The binder covers a helix on its target, an acylphosphatase from Pseudoduganella, along with a neighbouring loop and the exposed edge of a β-sheet. The binder is a nanobody, and residues are numbered sequentially along each chain, not by an antibody scheme. Every structure and binding outcome here is computed, not measured.

Target sequence: MAIRLIIEGTVQGVGFRHALATEATALGLDGWVCNRRDGTVEACLRGPQDQVEALAAWSRHGPPGARVTGLTRTVADDGEIAGNGFHIAATR

Starting nanobody: EVQLVESGGGTVQPGGSLRLSCEVSGTISSSYDGGWDRQAPGKQRELVATITSRGVIVYADSVKGRFAISRDKDKNTVYLEMNNLKPEDTAVYYCDVFEIRGGRLTSLGSWGQGTQVTVSS

Computed backbone of the complex, before any changes:
Amino acid sequence: MAIRLIIEGTVQGVGFRHALATEATALGLDGWVCNRRDGTVEACLRGPQDQVEALAAWSRHGPPGARVTGLTRTVADDGEIAGNGFHIAATR
Amino acid sequence: EVQLVESGGGTVQPGGSLRLSCEVSGTISSSYDGGWDRQAPGKQRELVATITSRGVIVYADSVKGRFAISRDKDKNTVYLEMNNLKPEDTAVYYCDVFEIRGGRLTSLGSWGQGTQVTVSS
Repeated sequence: MAIRLIIEGTVQGVGFRHALATEATALGLDGWVCNRRDGTVEACLRGPQDQVEALAAWSRHGPPGARVTGLTRTVADDGEIAGNGFHIAATR
Repeated sequence: EVQLVESGGGTVQPGGSLRLSCEVSGTISSSYDGGWDRQAPGKQRELVATITSRGVIVYADSVKGRFAISRDKDKNTVYLEMNNLKPEDTAVYYCDVFEIRGGRLTSLGSWGQGTQVTVSS
């Protein structure tokens, strides 16, 4: 299962990307996370449905200091996730 | 307008138990995610537990095995059962509910009054 998250709120400058990557790695997910220039955090997640949903659920709260006001979940193309593992990608 | 009302806090001795309730009042879709955060004095607000509309549950490592999140969809209420409480659990506990519309989740008021939990000998 592969999904895209767009995470809105006070989500940049609070360690969100690193915390999300840590959680995704612990869950065994593949994909990436990045900041977007519009102030949001974007992630693509690939893995078992329950593990993908658990990370999405975690992302509604984020790390200490974050405040998520909205989250959009869409289907992602497997081609957006190259290889195995989870990493922080360049700002888009 | 939707309002969240947290209740069930109090003062207990270490090892004690409390059950927090978060009642959602107003008009809300039948699909929502619920969660609890907490903030101790001098600390940043942190995740405690969350439950999705499909029933997937995430706990903070510090509360796993001691806390249980659940909800009653008929009463639009999210519960947090806290067992084996420790002084480190002392904090104001806040409920957060995300309404789901068309694939988008929107937080409905995680910054209410909260409910105080104090664990002291």

Initially, the binder's CDR2 lies against the target helix around Glu53, while its CDR3 pairs, backbone to backbone, with the target strand from Thr69 to Arg73. Each variant is made from the incumbent, the best design so far, and compared with it. Replacements are always in the binder.

With leucine in place of Phe98 and glutamate in place of Arg104, predicted affinity falls. Leu98 still rests against the target's Arg60, but Glu104 cannot keep arginine's salt bridge to the target's Glu8 and lies against its Thr72 instead. The binder's Asp33 also loses its salt bridge to Arg60, although its Asp96 gains one.

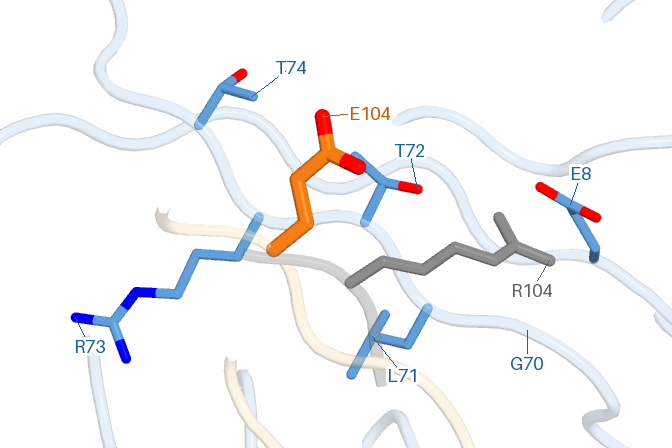
Glutamate in place of Arg104 near the target's Glu8 and Thr72, with the old side chain gray, the new one orange and target residues blue. Throughout, dashed lines are the polar contacts of just the one model drawn; only those that persist from model to model count as bonds in the text.

Isoleucine in place of Thr52, with leucine in place of Phe98, is predicted to diminish binding sharply. No reliable pose emerges. Thr52 hydrogen-bonds to the target's Glu53, which isoleucine's hydrocarbon side chain cannot do, so that loss may contribute.

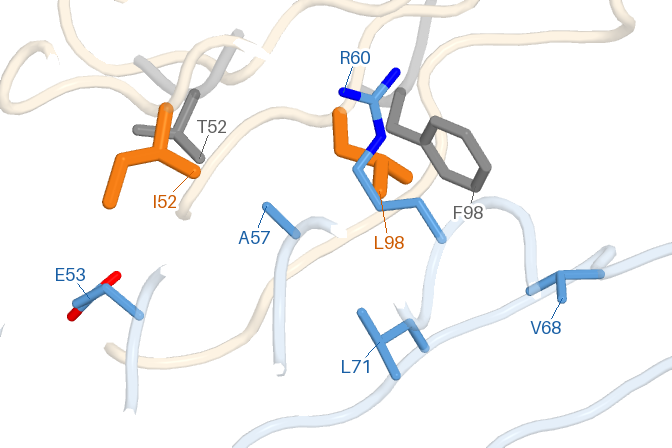
Isoleucine in place of Thr52 and leucine in place of Phe98, with the target's Glu53 and Arg60.

Tyrosine in place of Arg54 and asparagine in place of Arg104 make predicted affinity fall steeply. The arginines form salt bridges with the target's Glu53 and Glu8, respectively. Neutral replacements can keep neither, which plausibly explains why the binder finds no clear placement.

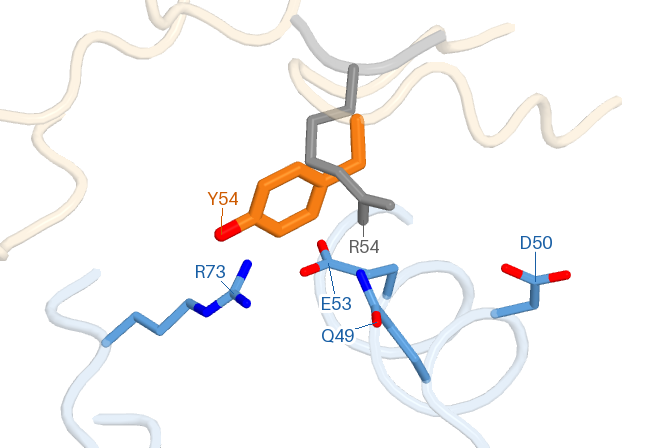
Tyrosine in place of Arg54, near the target's Gln49, Asp50 and Glu53.

For arginine in place of Thr52 and tyrosine in place of Arg104, predicted affinity also falls far, leaving the pose uncertain. Arginine might seem suited to the target's Glu53, but it is much longer than threonine and may not fit. Tyrosine, meanwhile, removes the charge facing the target's Glu8.

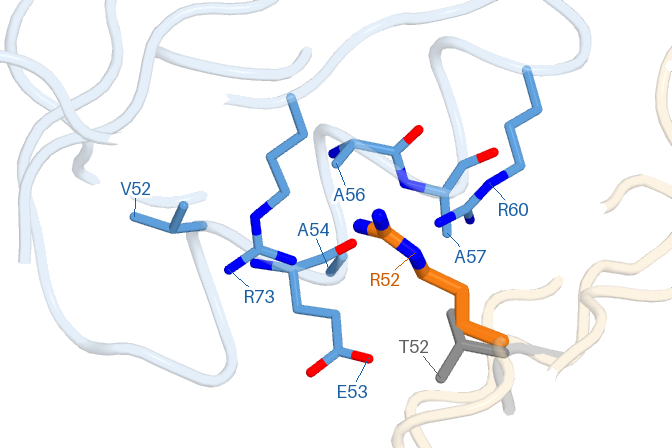
Arginine in place of Thr52, laid onto the earlier pose near the target's Glu53 and Ala57.

Isoleucine in place of Gly35, together with serine in place of Leu105, is predicted to diminish binding. Ile35 reaches the target's Arg60, where glycine only grazed its His61. Ser105 keeps the backbone hydrogen bond to the target's Leu71 but loses leucine's packing against Leu71 and Arg60, suggesting that backbone pairing is only part of this position's job.

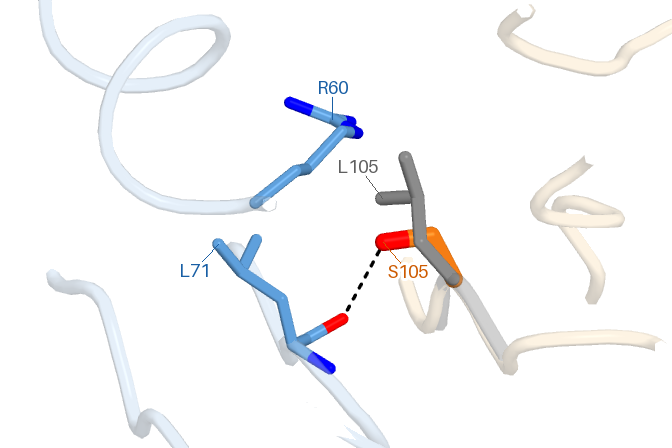
Serine in place of Leu105, beside the target's Arg60 and Leu71.

With leucine in place of Gly103 and proline in place of Ser107, predicted affinity rises. Leu103 keeps the backbone bond to the target's Arg73. Pro107, lacking an amide hydrogen, gives up the backbone bond to the target's Thr69 but still leans on it, and the binder's Asp96 gains a hydrogen bond to the target's His61. Both new residues are less flexible than the old and may steady CDR3. This variant becomes the incumbent.

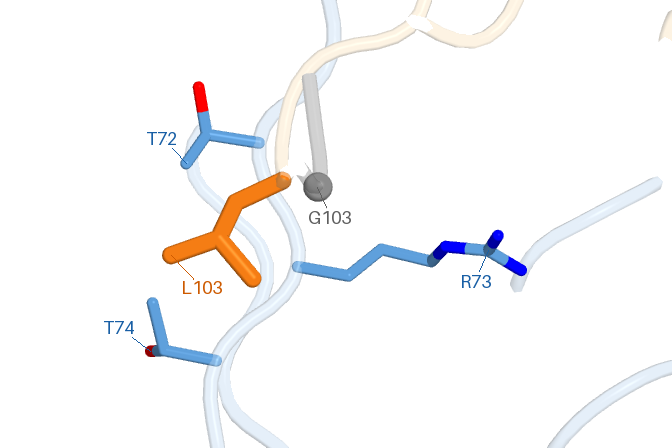
Leucine in place of Gly103, along the target's Thr72, Arg73 and Thr74.

Arginine in place of Leu103 and leucine in place of Pro107 leave predicted affinity about level. Arg103 keeps the backbone pairing and touches the target's Thr74, and Leu107 restores the backbone bond to its Thr69, while the binder's Asp96 loses its hydrogen bond. Both positions seem to tolerate some variety. The incumbent stays.

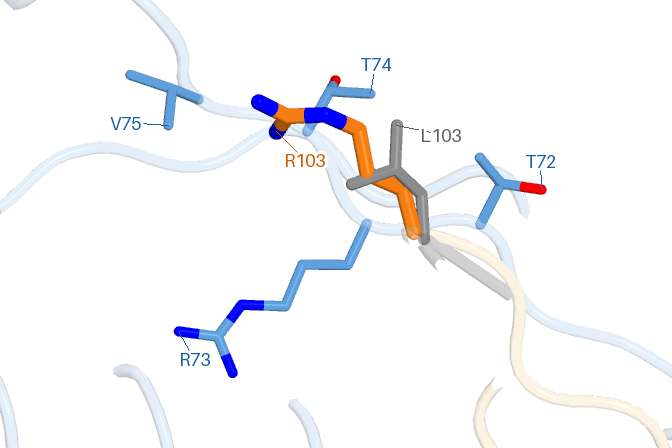
Arginine in place of Leu103, beside the target's Arg73 and Thr74.

Asparagine in place of Asp33, with methionine in place of Pro107, is predicted to diminish binding greatly. There is no dependable pose to inspect. Asparagine lacks the charge for Asp33's salt bridge to the target's Arg60, a plausible cost, though methionine's share is unknown.

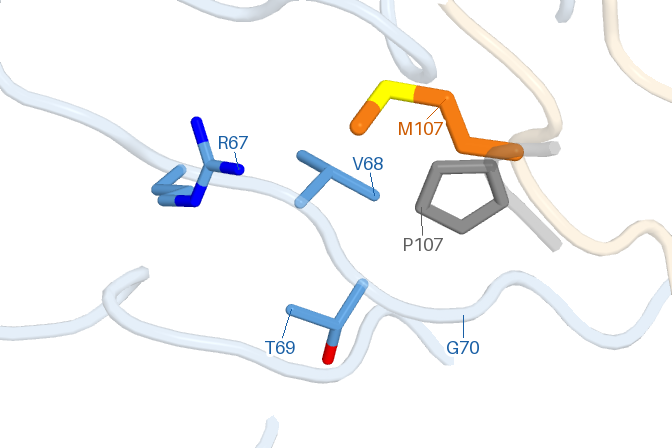
Methionine in place of Pro107, near the target's Val68 and Thr69.

Given glutamate in place of Phe98 and threonine in place of Arg104, predicted affinity falls a long way. Glu98 adds a salt bridge to the target's Arg60, but Thr104 loses the one to Glu8 and only brushes the target strand. The binder's Thr50 also loses its helix contacts. The new ion pair apparently cannot compensate.

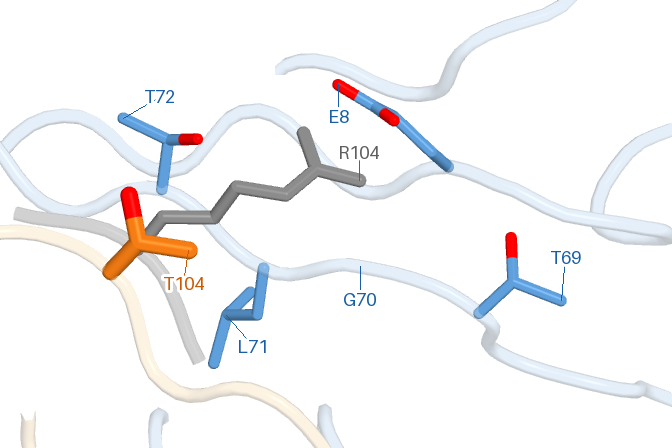
Threonine in place of Arg104, with the target's Glu8, Leu71 and Thr72.

Serine in place of Arg54, lysine in place of Phe98 and glycine in place of Leu103 send predicted affinity falling sharply, with no settled pose. Serine removes the salt bridge to the target's Glu53, lysine brings a like charge toward its Arg60, and glycine may loosen CDR3. Their effects cannot be separated.

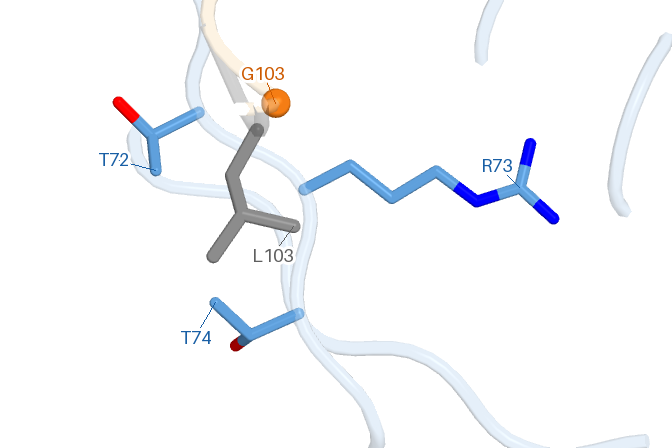
Glycine in place of Leu103, next to the target's Arg73 and Thr74.

Tryptophan in place of Asp33, tryptophan in place of Ile51 and serine in place of Leu105 are together predicted to diminish binding. Trp51 gains a backbone hydrogen bond to the target's Arg60, but Trp33 gives up the salt bridge and finds no lasting contact. Ser105 again keeps its backbone bond while shedding its packing, so Arg60 loses both a charged and a nonpolar partner.

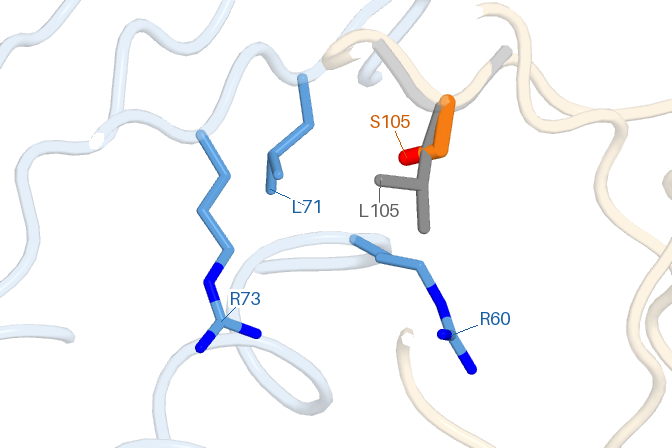
Serine in place of Leu105, with the target's Arg60, Leu71 and Arg73.

Predicted affinity falls with proline in place of Arg104 and tyrosine in place of Leu105. Pro104 loses the salt bridge to the target's Glu8. Tyr105 touches the target's Leu71, but the backbone bonds to its Leu71 and Arg73 both disappear. Proline's constrained backbone or tyrosine's bulk probably disrupts the strand pairing.

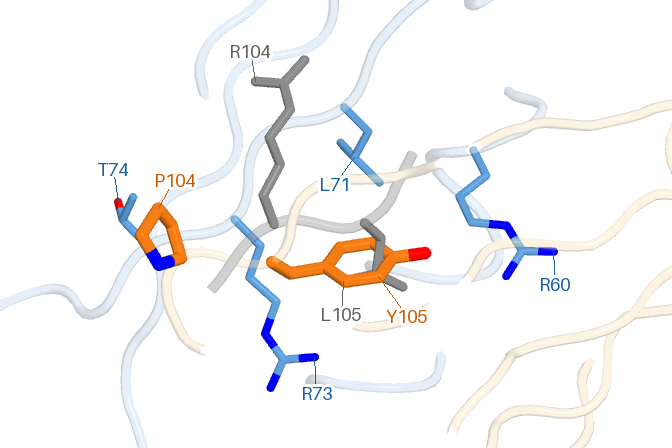
Proline in place of Arg104 and tyrosine in place of Leu105 near the target's Leu71 and Arg73, with the old binder laid onto the new pose.

Glycine in place of Asp96, with valine in place of Leu105, is predicted to diminish binding severely. No convincing pose is found. Glycine removes the side chain that bonded to the target's His61, and valine may be too short to reach the target's Arg60 as leucine does.

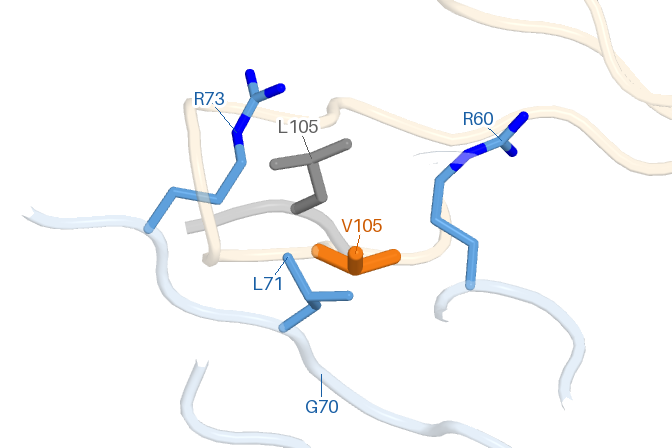
Valine in place of Leu105, laid onto the earlier pose near the target's Arg60 and Leu71.

With glutamine in place of Arg54 and leucine in place of Arg104, predicted affinity falls heavily and the placement is again unresolved. A different pair of neutral residues removes the same salt bridges as before, supporting the inference that positive charge matters at one or both positions.

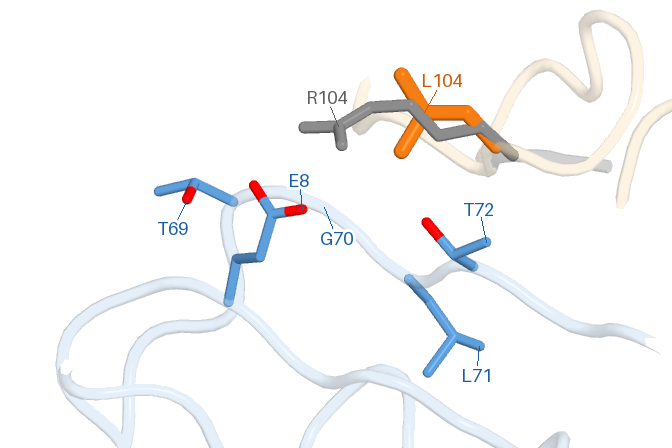
Leucine in place of Arg104, near the target's Glu8 and Thr72.

Isoleucine in place of Val56 and isoleucine in place of Leu105 are predicted to boost binding. The longer Ile56 keeps the target's Glu53 and Ala54 and now reaches its Asp50. Ile105 lies against the target's Arg60 and Leu71 with its backbone bond intact. Modestly improved packing may explain the gain, though neither replacement is tested alone. Both enter the incumbent.

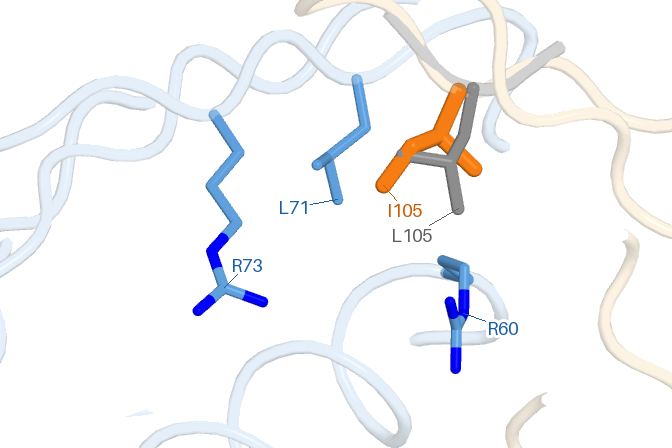
Isoleucine in place of Leu105, with the target's Arg60, Leu71 and Arg73.

Alanine in place of Val58, glutamine in place of Arg104 and lysine in place of Pro107 make predicted affinity fall far. Ala58 no longer reaches the target's Ala54, and the binder's Thr50 and Thr52 lose helix contacts too. Gln104 trades the salt bridge to the target's Glu8 for a hydrogen bond to its Thr72. Lys107 restores the backbone bond to the target's Thr69, apparently too little to offset these losses.

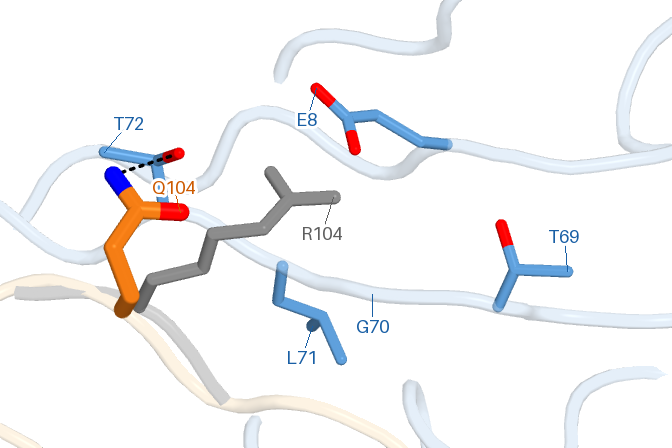
Glutamine in place of Arg104, with the target's Glu8 and Thr72.

With isoleucine in place of Ser31, serine in place of Phe98 and glutamate in place of Leu103, predicted affinity rises greatly. Ile31 makes no persistent contact, Ser98 still touches the target's Arg60, and Glu103 preserves the contacts with its Arg73 and Thr74. The binder's Asp33 gains a hydrogen bond to the target's His61, and its Asp96 a backbone bond to Arg60. Removing the ring may make room for these aspartates, but the contacts do not fully explain so large a gain. All three replacements are kept.

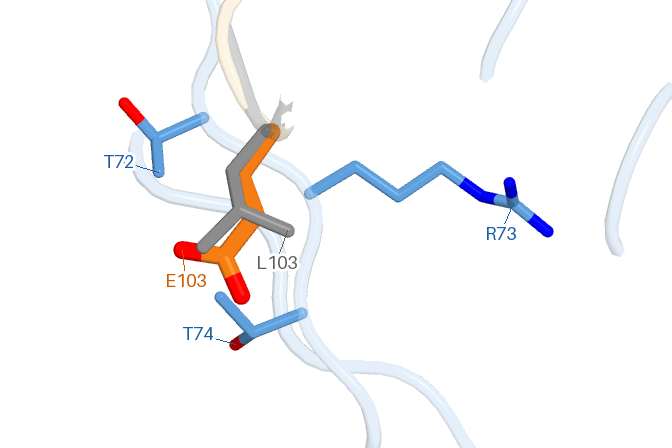
Glutamate in place of Leu103, beside the target's Arg73 and Thr74.

This incumbent is the best design overall, with a confidently modelled interface and predicted affinity far above the start. It carries Ile31, Ile56, Ser98, Glu103, Ile105 and Pro107.

Final nanobody: EVQLVESGGGTVQPGGSLRLSCEVSGTISSIYDGGWDRQAPGKQRELVATITSRGIIVYADSVKGRFAISRDKDKNTVYLEMNNLKPEDTAVYYCDVSEIRGERITPLGSWGQGTQVTVSS

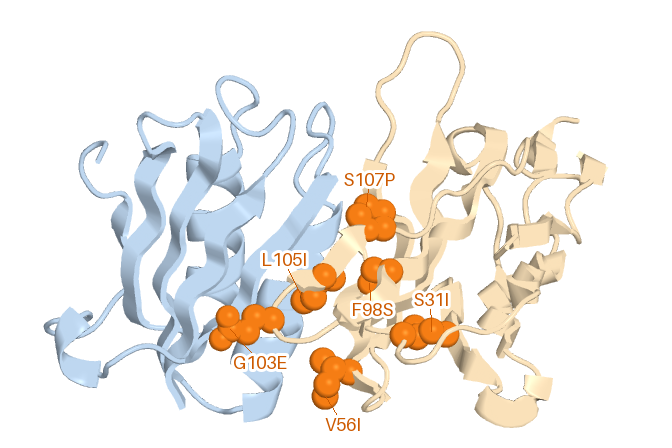
The final complex, with the target pale blue, the binder pale orange and side chains that differ from the start as orange spheres.

Against this target, the predictions favor a binder that holds both helix and strand, though combined replacements make each assignment an inference. The target's Arg60 and His61 are best met by the binder's Asp33 and Asp96, with a small serine nearby at 98. The acidic end of the helix, Asp50 and Glu53, suits the binder's Arg54 and hydrogen-bonding Thr52, with Ile56 and Val58 supplying nonpolar packing.

Along the strand, the predictions favor backbone pairing from binder positions 103 and 105, arginine at 104 facing the target's Glu8, and isoleucine or leucine at 105 against its Leu71 and Arg60. Positions 103 and 107 allow more variety, with glutamate and proline in the best design. The predictions weigh against removing the charges at binder positions 33, 54, 96 or 104, putting isoleucine or arginine at 52, and using a shorter or aromatic side chain at 105.